# Exploring a minibinder for a cyclic di-GMP-binding protein

The target is a protein that binds cyclic diguanosine monophosphate, a bacterial signalling molecule.

Target sequence: MSQQPAERRRFTRIAFDARTELGQGQSIWPVKLIDLSLKGLLIERPEPWLGDAQQDFSVEIHLTDEVEIKMDVQLTHQERGQLGFVCRHISLESIERLRRLIEFNLGDPQELERELGALIEV

Starting binder, 91 residues: NTREYLEEFVEIMVKVVENSDPEDAEDDFKREIKENPELYEFFMEQTGEDEEEVYRLLVEVFNEFRRSYEKNNGEVDFEDLMIFVYFKFIQ

Predicted starting complex, target first:
Amino acid sequence: MSQQPAERRRFTRIAFDARTELGQGQSIWPVKLIDLSLKGLLIERPEPWLGDAQQDFSVEIHLTDEVEIKMDVQLTHQERGQLGFVCRHISLESIERLRRLIEFNLGDPQELERELGALIEV
Amino acid sequence: NTREYLEEFVEIMVKVVENSDPEDAEDDFKREIKENPELYEFFMEQTGEDEEEVYRLLVEVFNEFRRSYEKNNGEVDFEDLMIFVYFKFIQ
């Protein structure tokens, strides 16, 4: 695959298995989290699936019974039974948790700092 | 550029909470942002919202920061604030 280094920005996706719930209005779907990054997440499509792709969703990723990451997300792609979302809104508390989670899973603080810089510099 | 405007806004928020009594902080913040029309213009461009809505959003972000600042005994990571403001206004 050809690469465009001057314009290409990438966010490392971490494979992370945690109890995850996707919500919209009164609907709540327990979902399988496939991966997670600073920009968003990928999940397996739940069955049955009645989400409205034109409206935002909420996501709760439970790190422990008492600690969670909460995000408002927008569905951006669907492929082969998977749903891809980008983060639209996230609380400061959840940002701290997400950043620490990714940092822990990457094991390289320099790589995380580059990704944070890339996020902000868009 | 985008980073510079976000840094300026975050710096204003931090300056206010570090230098203001808690009971005065929101009013001090409002005064500081009123003196920075370039920030209003930048955030209006990024969000597509009018000045009144942008003002409301800036105050809302400041108050969420204040709650975190107080909850964490004055310890809030600058980079976390940058990310928070980014998602609020740029996304």

The target's site spans helical residues L92, E93, I95, E96, R99 and L116, G117, L119, I120, with a strand (V86 to R88) and loops alongside. Nothing here is measured in a lab: structures and outcomes alike are computer predictions.

Each step makes substitutions in the best binder so far, called the reference. Contacts run from binder residues to target residues.

1. Do D to E at position 80 and Y to Q at position 86 improve binding? No, predicted binding declines. In the reference's fifth helix, D80 forms a salt bridge with target R99, and Y86 rests on target L119 and I120. The variant has no reliable pose, so a longer acid and a lost ring are both suspects.

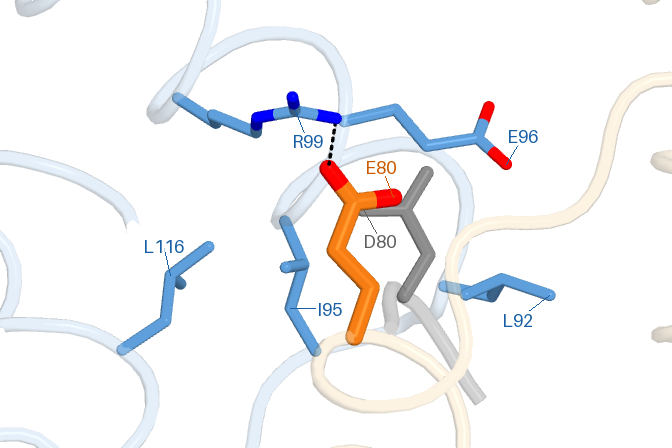
D to E at position 80 near target I95, E96 and R99, with old side chains gray, new ones orange and target residues blue. Throughout, dashed lines are the polar contacts of just the one model drawn; the text goes by what most predictions agree on, which may be fewer bonds.

2. Do F to M at position 84 and Q to Y at position 91 damage the interface? Yes, binding likely suffers badly. F84 covers target S91, L92 and I95, while the binder's terminal Q91 hydrogen-bonds to the backbone of target C87. The variant cannot be placed with confidence, leaving the cause open.

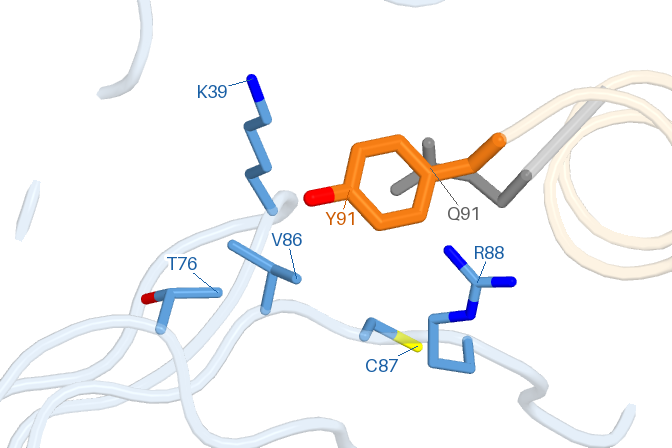
Q to Y at position 91, near target V86, C87 and R88.

3. Is the variant with E to K at position 64 and F to V at position 87 better, worse or tied? Worse, by prediction. E64, in helix 4, hydrogen-bonds to the backbone of target L92, and F87 lies against target C87, I90 and L119. The variant docks differently, with K64 on target N105 and V87 on target F16, L63 and L101. Valine may be too small to anchor the original pose, though the charge reversal could also matter.

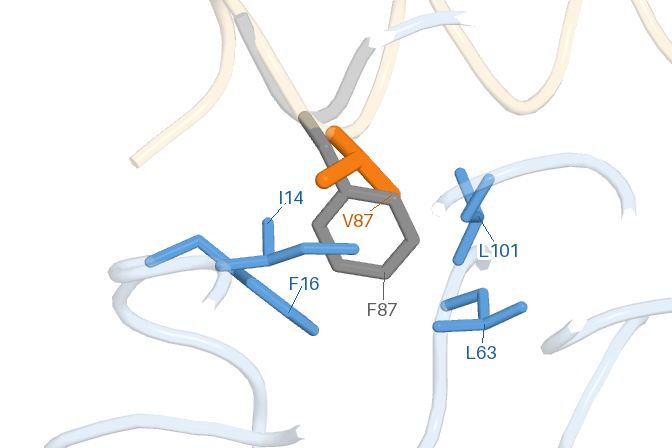
F to V at position 87 near target F16, L63 and L101, with the old binder overlaid on the new pose.

4. Does binding improve with R to N at position 3 and L to Y at position 81? No, it is predicted to fall sharply. R3, in helix 1, leans on target I120 and E121, and L81 touches target L92. No convincing pose emerges; asparagine may lack reach, or tyrosine may crowd its neighbours.

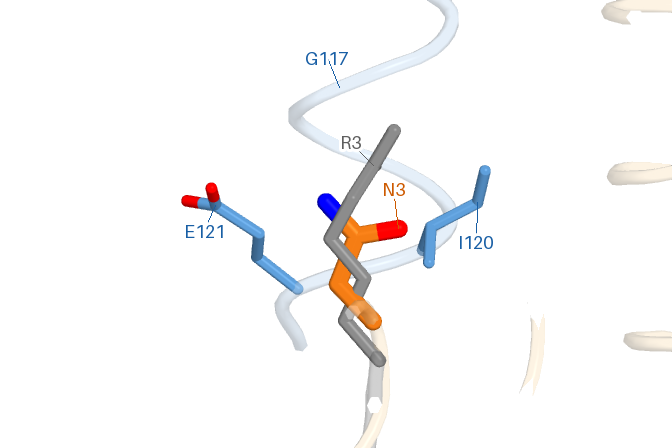
R to N at position 3, near target I120 and E121.

5. Do E to A at position 32 and Y to F at position 86 harm the interface? No, binding likely holds. Position 32, in helix 2, has no lasting target contact either way. F86 meets target L119 and I120 just as tyrosine does, suggesting that the ring matters more than its hydroxyl.

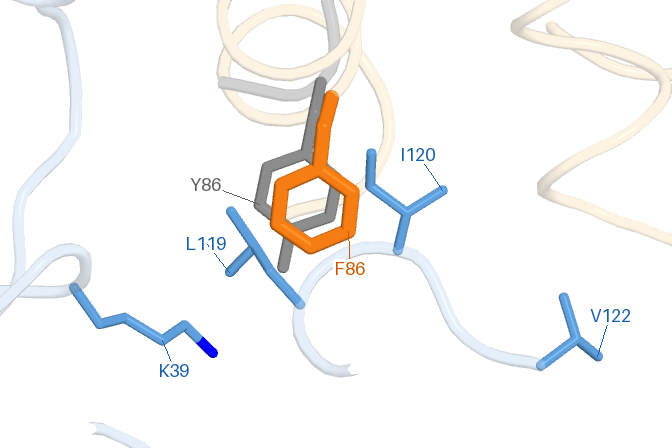
Y to F at position 86, near target L119 and I120.

6. How do D to Q at position 80 and F to A at position 87 rate? Much worse, in the prediction, with no dependable pose. Glutamine lacks the charge that pairs D80 with target R99, and alanine removes the ring lying against target C87, I90 and L119. Either loss could be responsible.

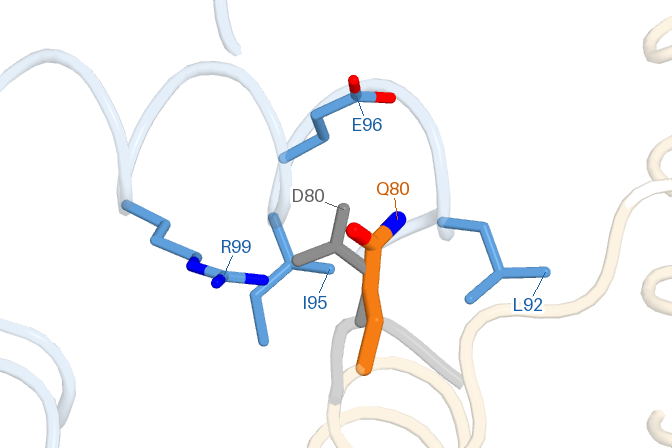
D to Q at position 80, near target I95, E96 and R99.

7. Do I to D at position 83 and Y to Q at position 86 strengthen binding? No, computed binding drops, and the pose becomes uncertain. I83 sits among target I95, L116 and L119, with Y86 on target L119 and I120. A charge and a polar amide probably suit this greasy surface poorly.

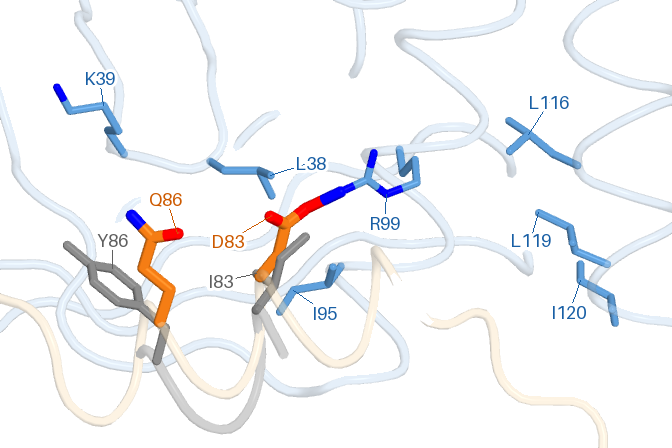
I to D at position 83 and Y to Q at position 86, near target I95, L116, L119 and I120.

8. Do K to Y at position 71 and D to Y at position 80 hurt the interface? Yes, binding likely suffers greatly. K71, in helix 4, pairs with target E93, and D80 with target R99. Neutral tyrosines can form neither salt bridge, which may be why no clear pose appears.

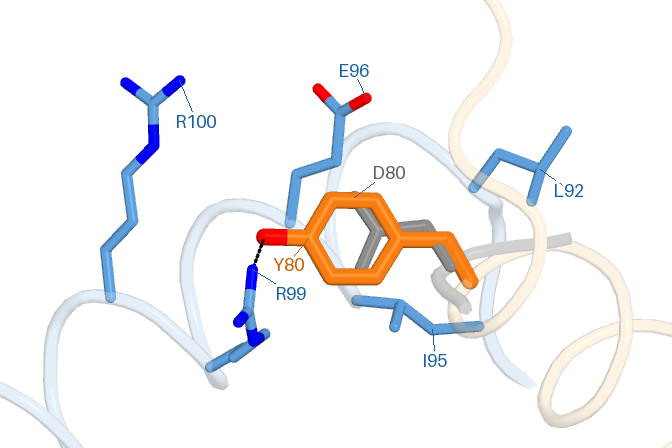
D to Y at position 80, near target E96, R99 and R100.

9. Are S to H at position 68 and I to L at position 83 better, worse or a tie? Better, by prediction. In helix 4, S68 reaches only target L92, whereas the larger H68 also meets E93 and E96. L83 keeps target I95 and L116 and trades L119 for R99. Broader coverage of the target helix may explain the gain, and both substitutions enter the reference.

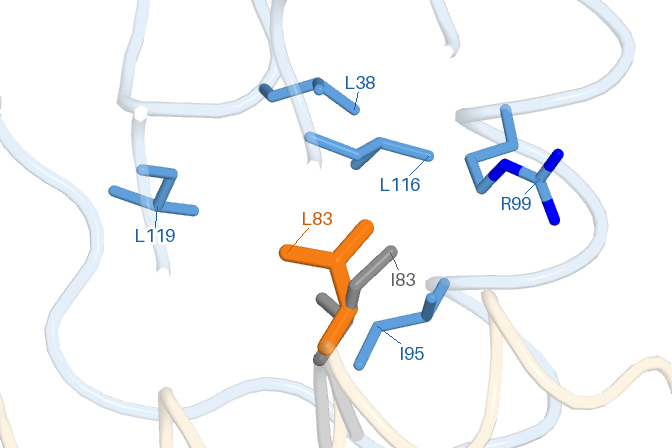
I to L at position 83, near target I95, R99, L116 and L119.

10. Do E to Q at position 79 and L to F at position 81 improve binding? No, predicted binding is on a par. Q79 replaces a like-charge encounter with target E113 by a hydrogen bond, and F81 still touches target L92. Small contact gains and losses elsewhere may cancel out. The reference stays.

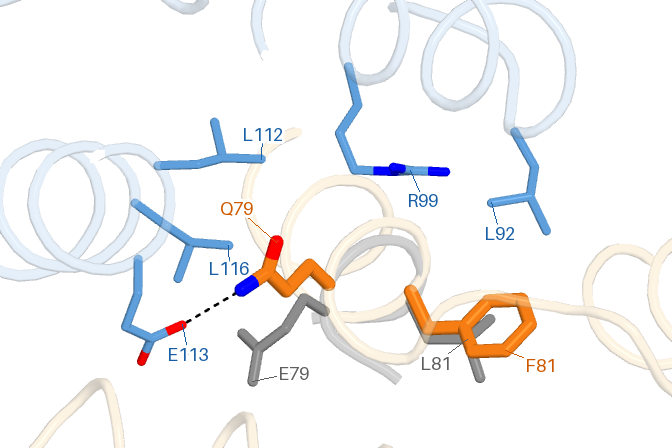
E to Q at position 79 and L to F at position 81, near target L92, E113 and L116.

11. Do F to I at position 84 and Y to D at position 86 weaken the interface? Yes, binding likely suffers severely. I84 keeps target L92 and I95, exchanging S91 for I90, but D86 only grazes target L119 and I120. Swapping their ring partner for a short acid is the more evident problem, although isoleucine may contribute.

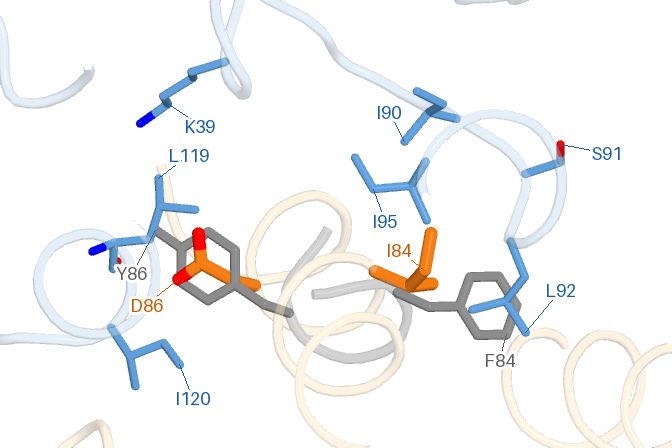
F to I at position 84 and Y to D at position 86, near target L92, I95, L119 and I120.

12. Where do R to Y at position 3 and D to E at position 77 land? Ahead, in the prediction. Y3 lies on target I120 as arginine does, and the loop residue E77 touches target R99 without aspartate's salt bridge. Binder F65 gains target L92, while L83 loses R99. These contacts do not clearly explain the improvement. Both substitutions carry forward.

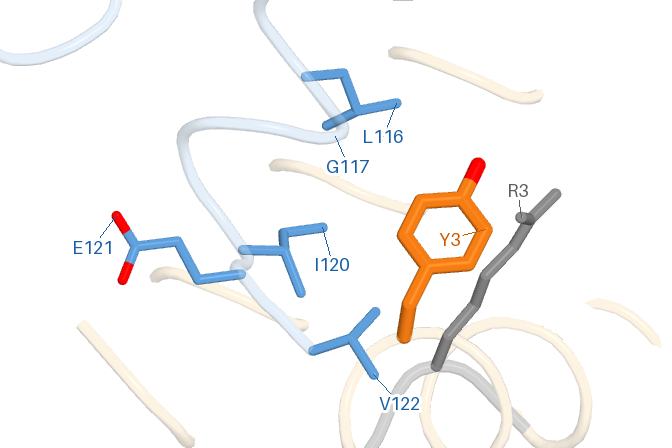
R to Y at position 3, near target L116, G117 and I120.

13. Is binding improved by T to R at position 2 and F to L at position 84? Yes, predicted binding rises. T2 hardly reaches target I120, but the longer R2 lies against it and hydrogen-bonds to its backbone. L84 gives up target S91 while keeping L92 and I95. Binder F87 gains target I95, perhaps because leucine leaves it room, though Y86 loses a hydrogen bond to target L119. This becomes the reference.

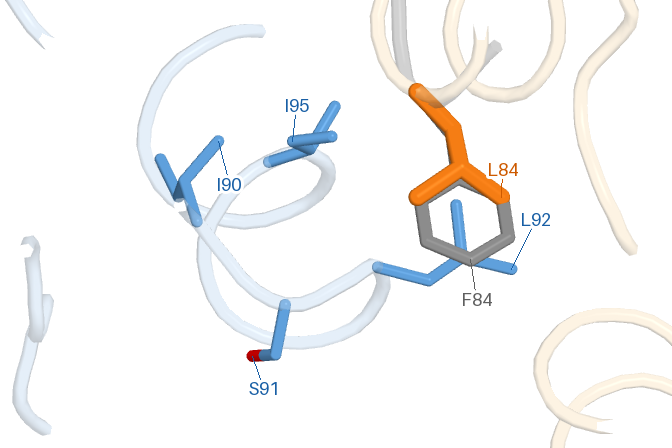
F to L at position 84, near target S91, L92 and I95.

14. Do D to E at position 80 and L to V at position 84 damage the interface? Yes, binding likely suffers heavily, and no trustworthy pose remains. Glutamate may fit poorly beside target E96 and R99. Valine, shorter than leucine and less suited to helices, may leave target L92 and I95 underpacked.

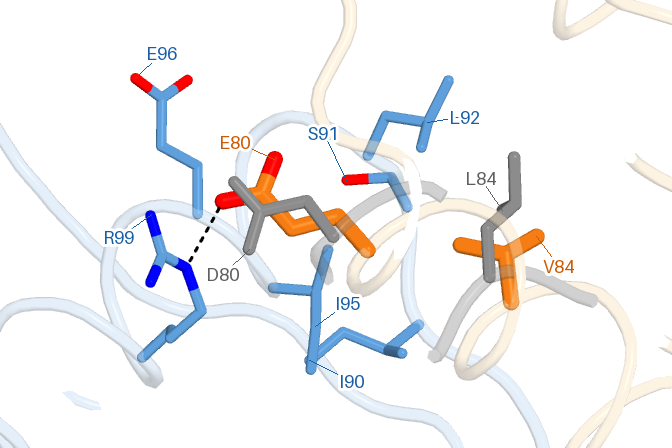
D to E at position 80 and L to V at position 84, near target L92, I95, E96 and R99.

15. Do M to F at position 82 and F to E at position 87 come out better, worse or level? Far worse, by prediction, with the pose unresolved. M82 touches target L116, and F87 covers target C87, I90 and I95. Burying a charge there is probably costly, though a rigid ring at 82 could also interfere.

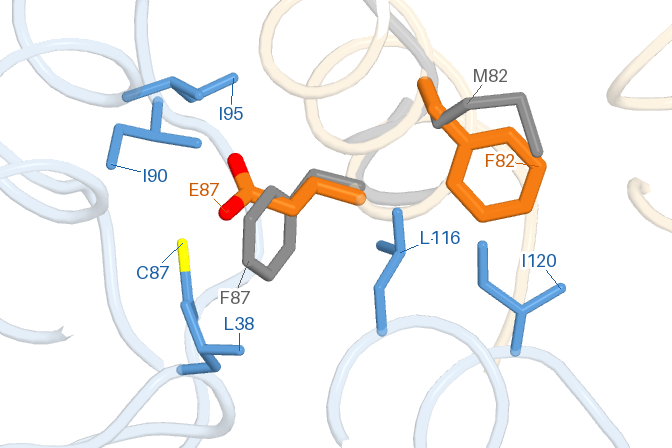
M to F at position 82 and F to E at position 87 near target C87, I90, I95 and L116, with the variant overlaid on the reference pose.

16. Do K to R at position 71 and L to F at position 84 improve binding? No, modelled binding declines. Despite its charge, R71 loses the salt bridge to target E93. F84 regains target S91, but binder F87 loses target I95 and E64 stops packing against target L92. This fits a preference for leucine without isolating it.

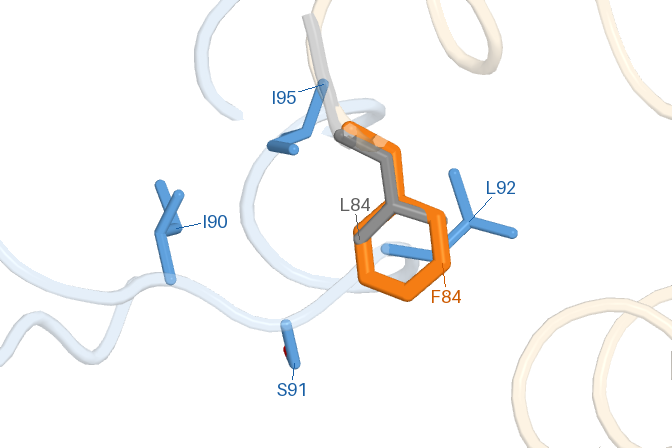
L to F at position 84, near target S91, L92 and I95.

17. Do D to E at position 80 and L to V at position 81 impair the interface? Yes, binding likely suffers greatly. Yet E80 keeps aspartate's contacts, including the salt bridge to target R99, and V81 still touches target L92. Other contacts shift in both directions, offering no clear explanation for so large a drop.

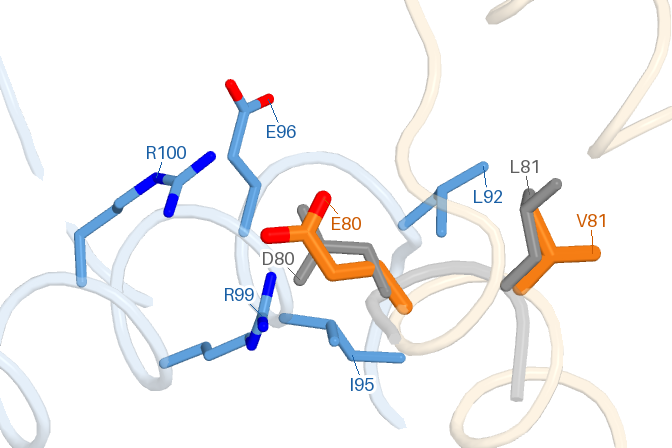
D to E at position 80 and L to V at position 81, near target L92, E96 and R99.

18. What is the verdict on R to L at position 2 and F to V at position 65? Worse, by prediction. L2 still touches target I120, but its side chain cannot hydrogen-bond to the backbone, a plausible cost. Position 65, in helix 4, only brushes target L92 with either residue.

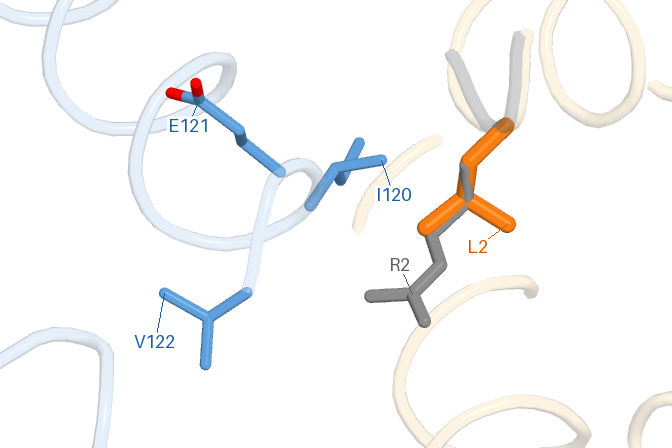
R to L at position 2, near target I120, E121 and V122.

The best design comes from step 13, and its predicted binding is far better than the start's. It carries R2, Y3, H68, E77, L83 and L84.

Final binder: NRYEYLEEFVEIMVKVVENSDPEDAEDDFKREIKENPELYEFFMEQTGEDEEEVYRLLVEVFNEFRRHYEKNNGEVEFEDLMLLVYFKFIQ

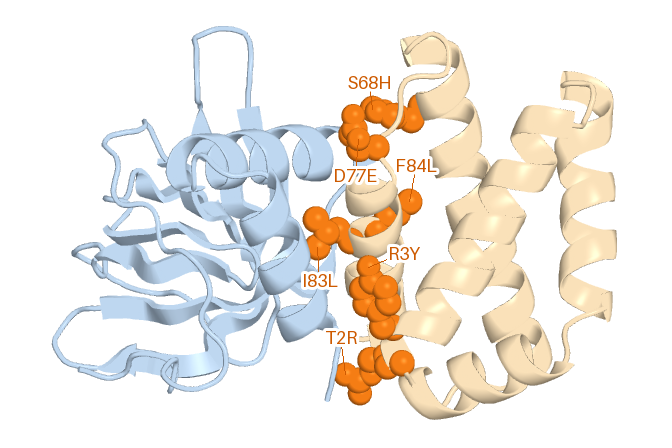
The final complex, with the target pale blue, the binder pale orange and side chains changed from the start as orange spheres.

So what does this target want? The predictions favor a hydrophobic face on binder helix 5: leucines at 83 and 84 against target L92, I95 and L116, an aromatic ring at 86 over target L119 and I120, and phenylalanine at 87 against target C87, I90 and I95. Around that face, they favor binder D80 paired with target R99, K71 with target E93, H68 reaching target E96, and R2 and Y3 on target I120.

They disfavor charged or polar replacements at 83, 86 and 87, small residues at 87, and beta-branched ones at 84. Every variant that replaces D80 also fares worse, even with glutamate. Since all substitutions come in pairs, these preferences for single positions remain inferences.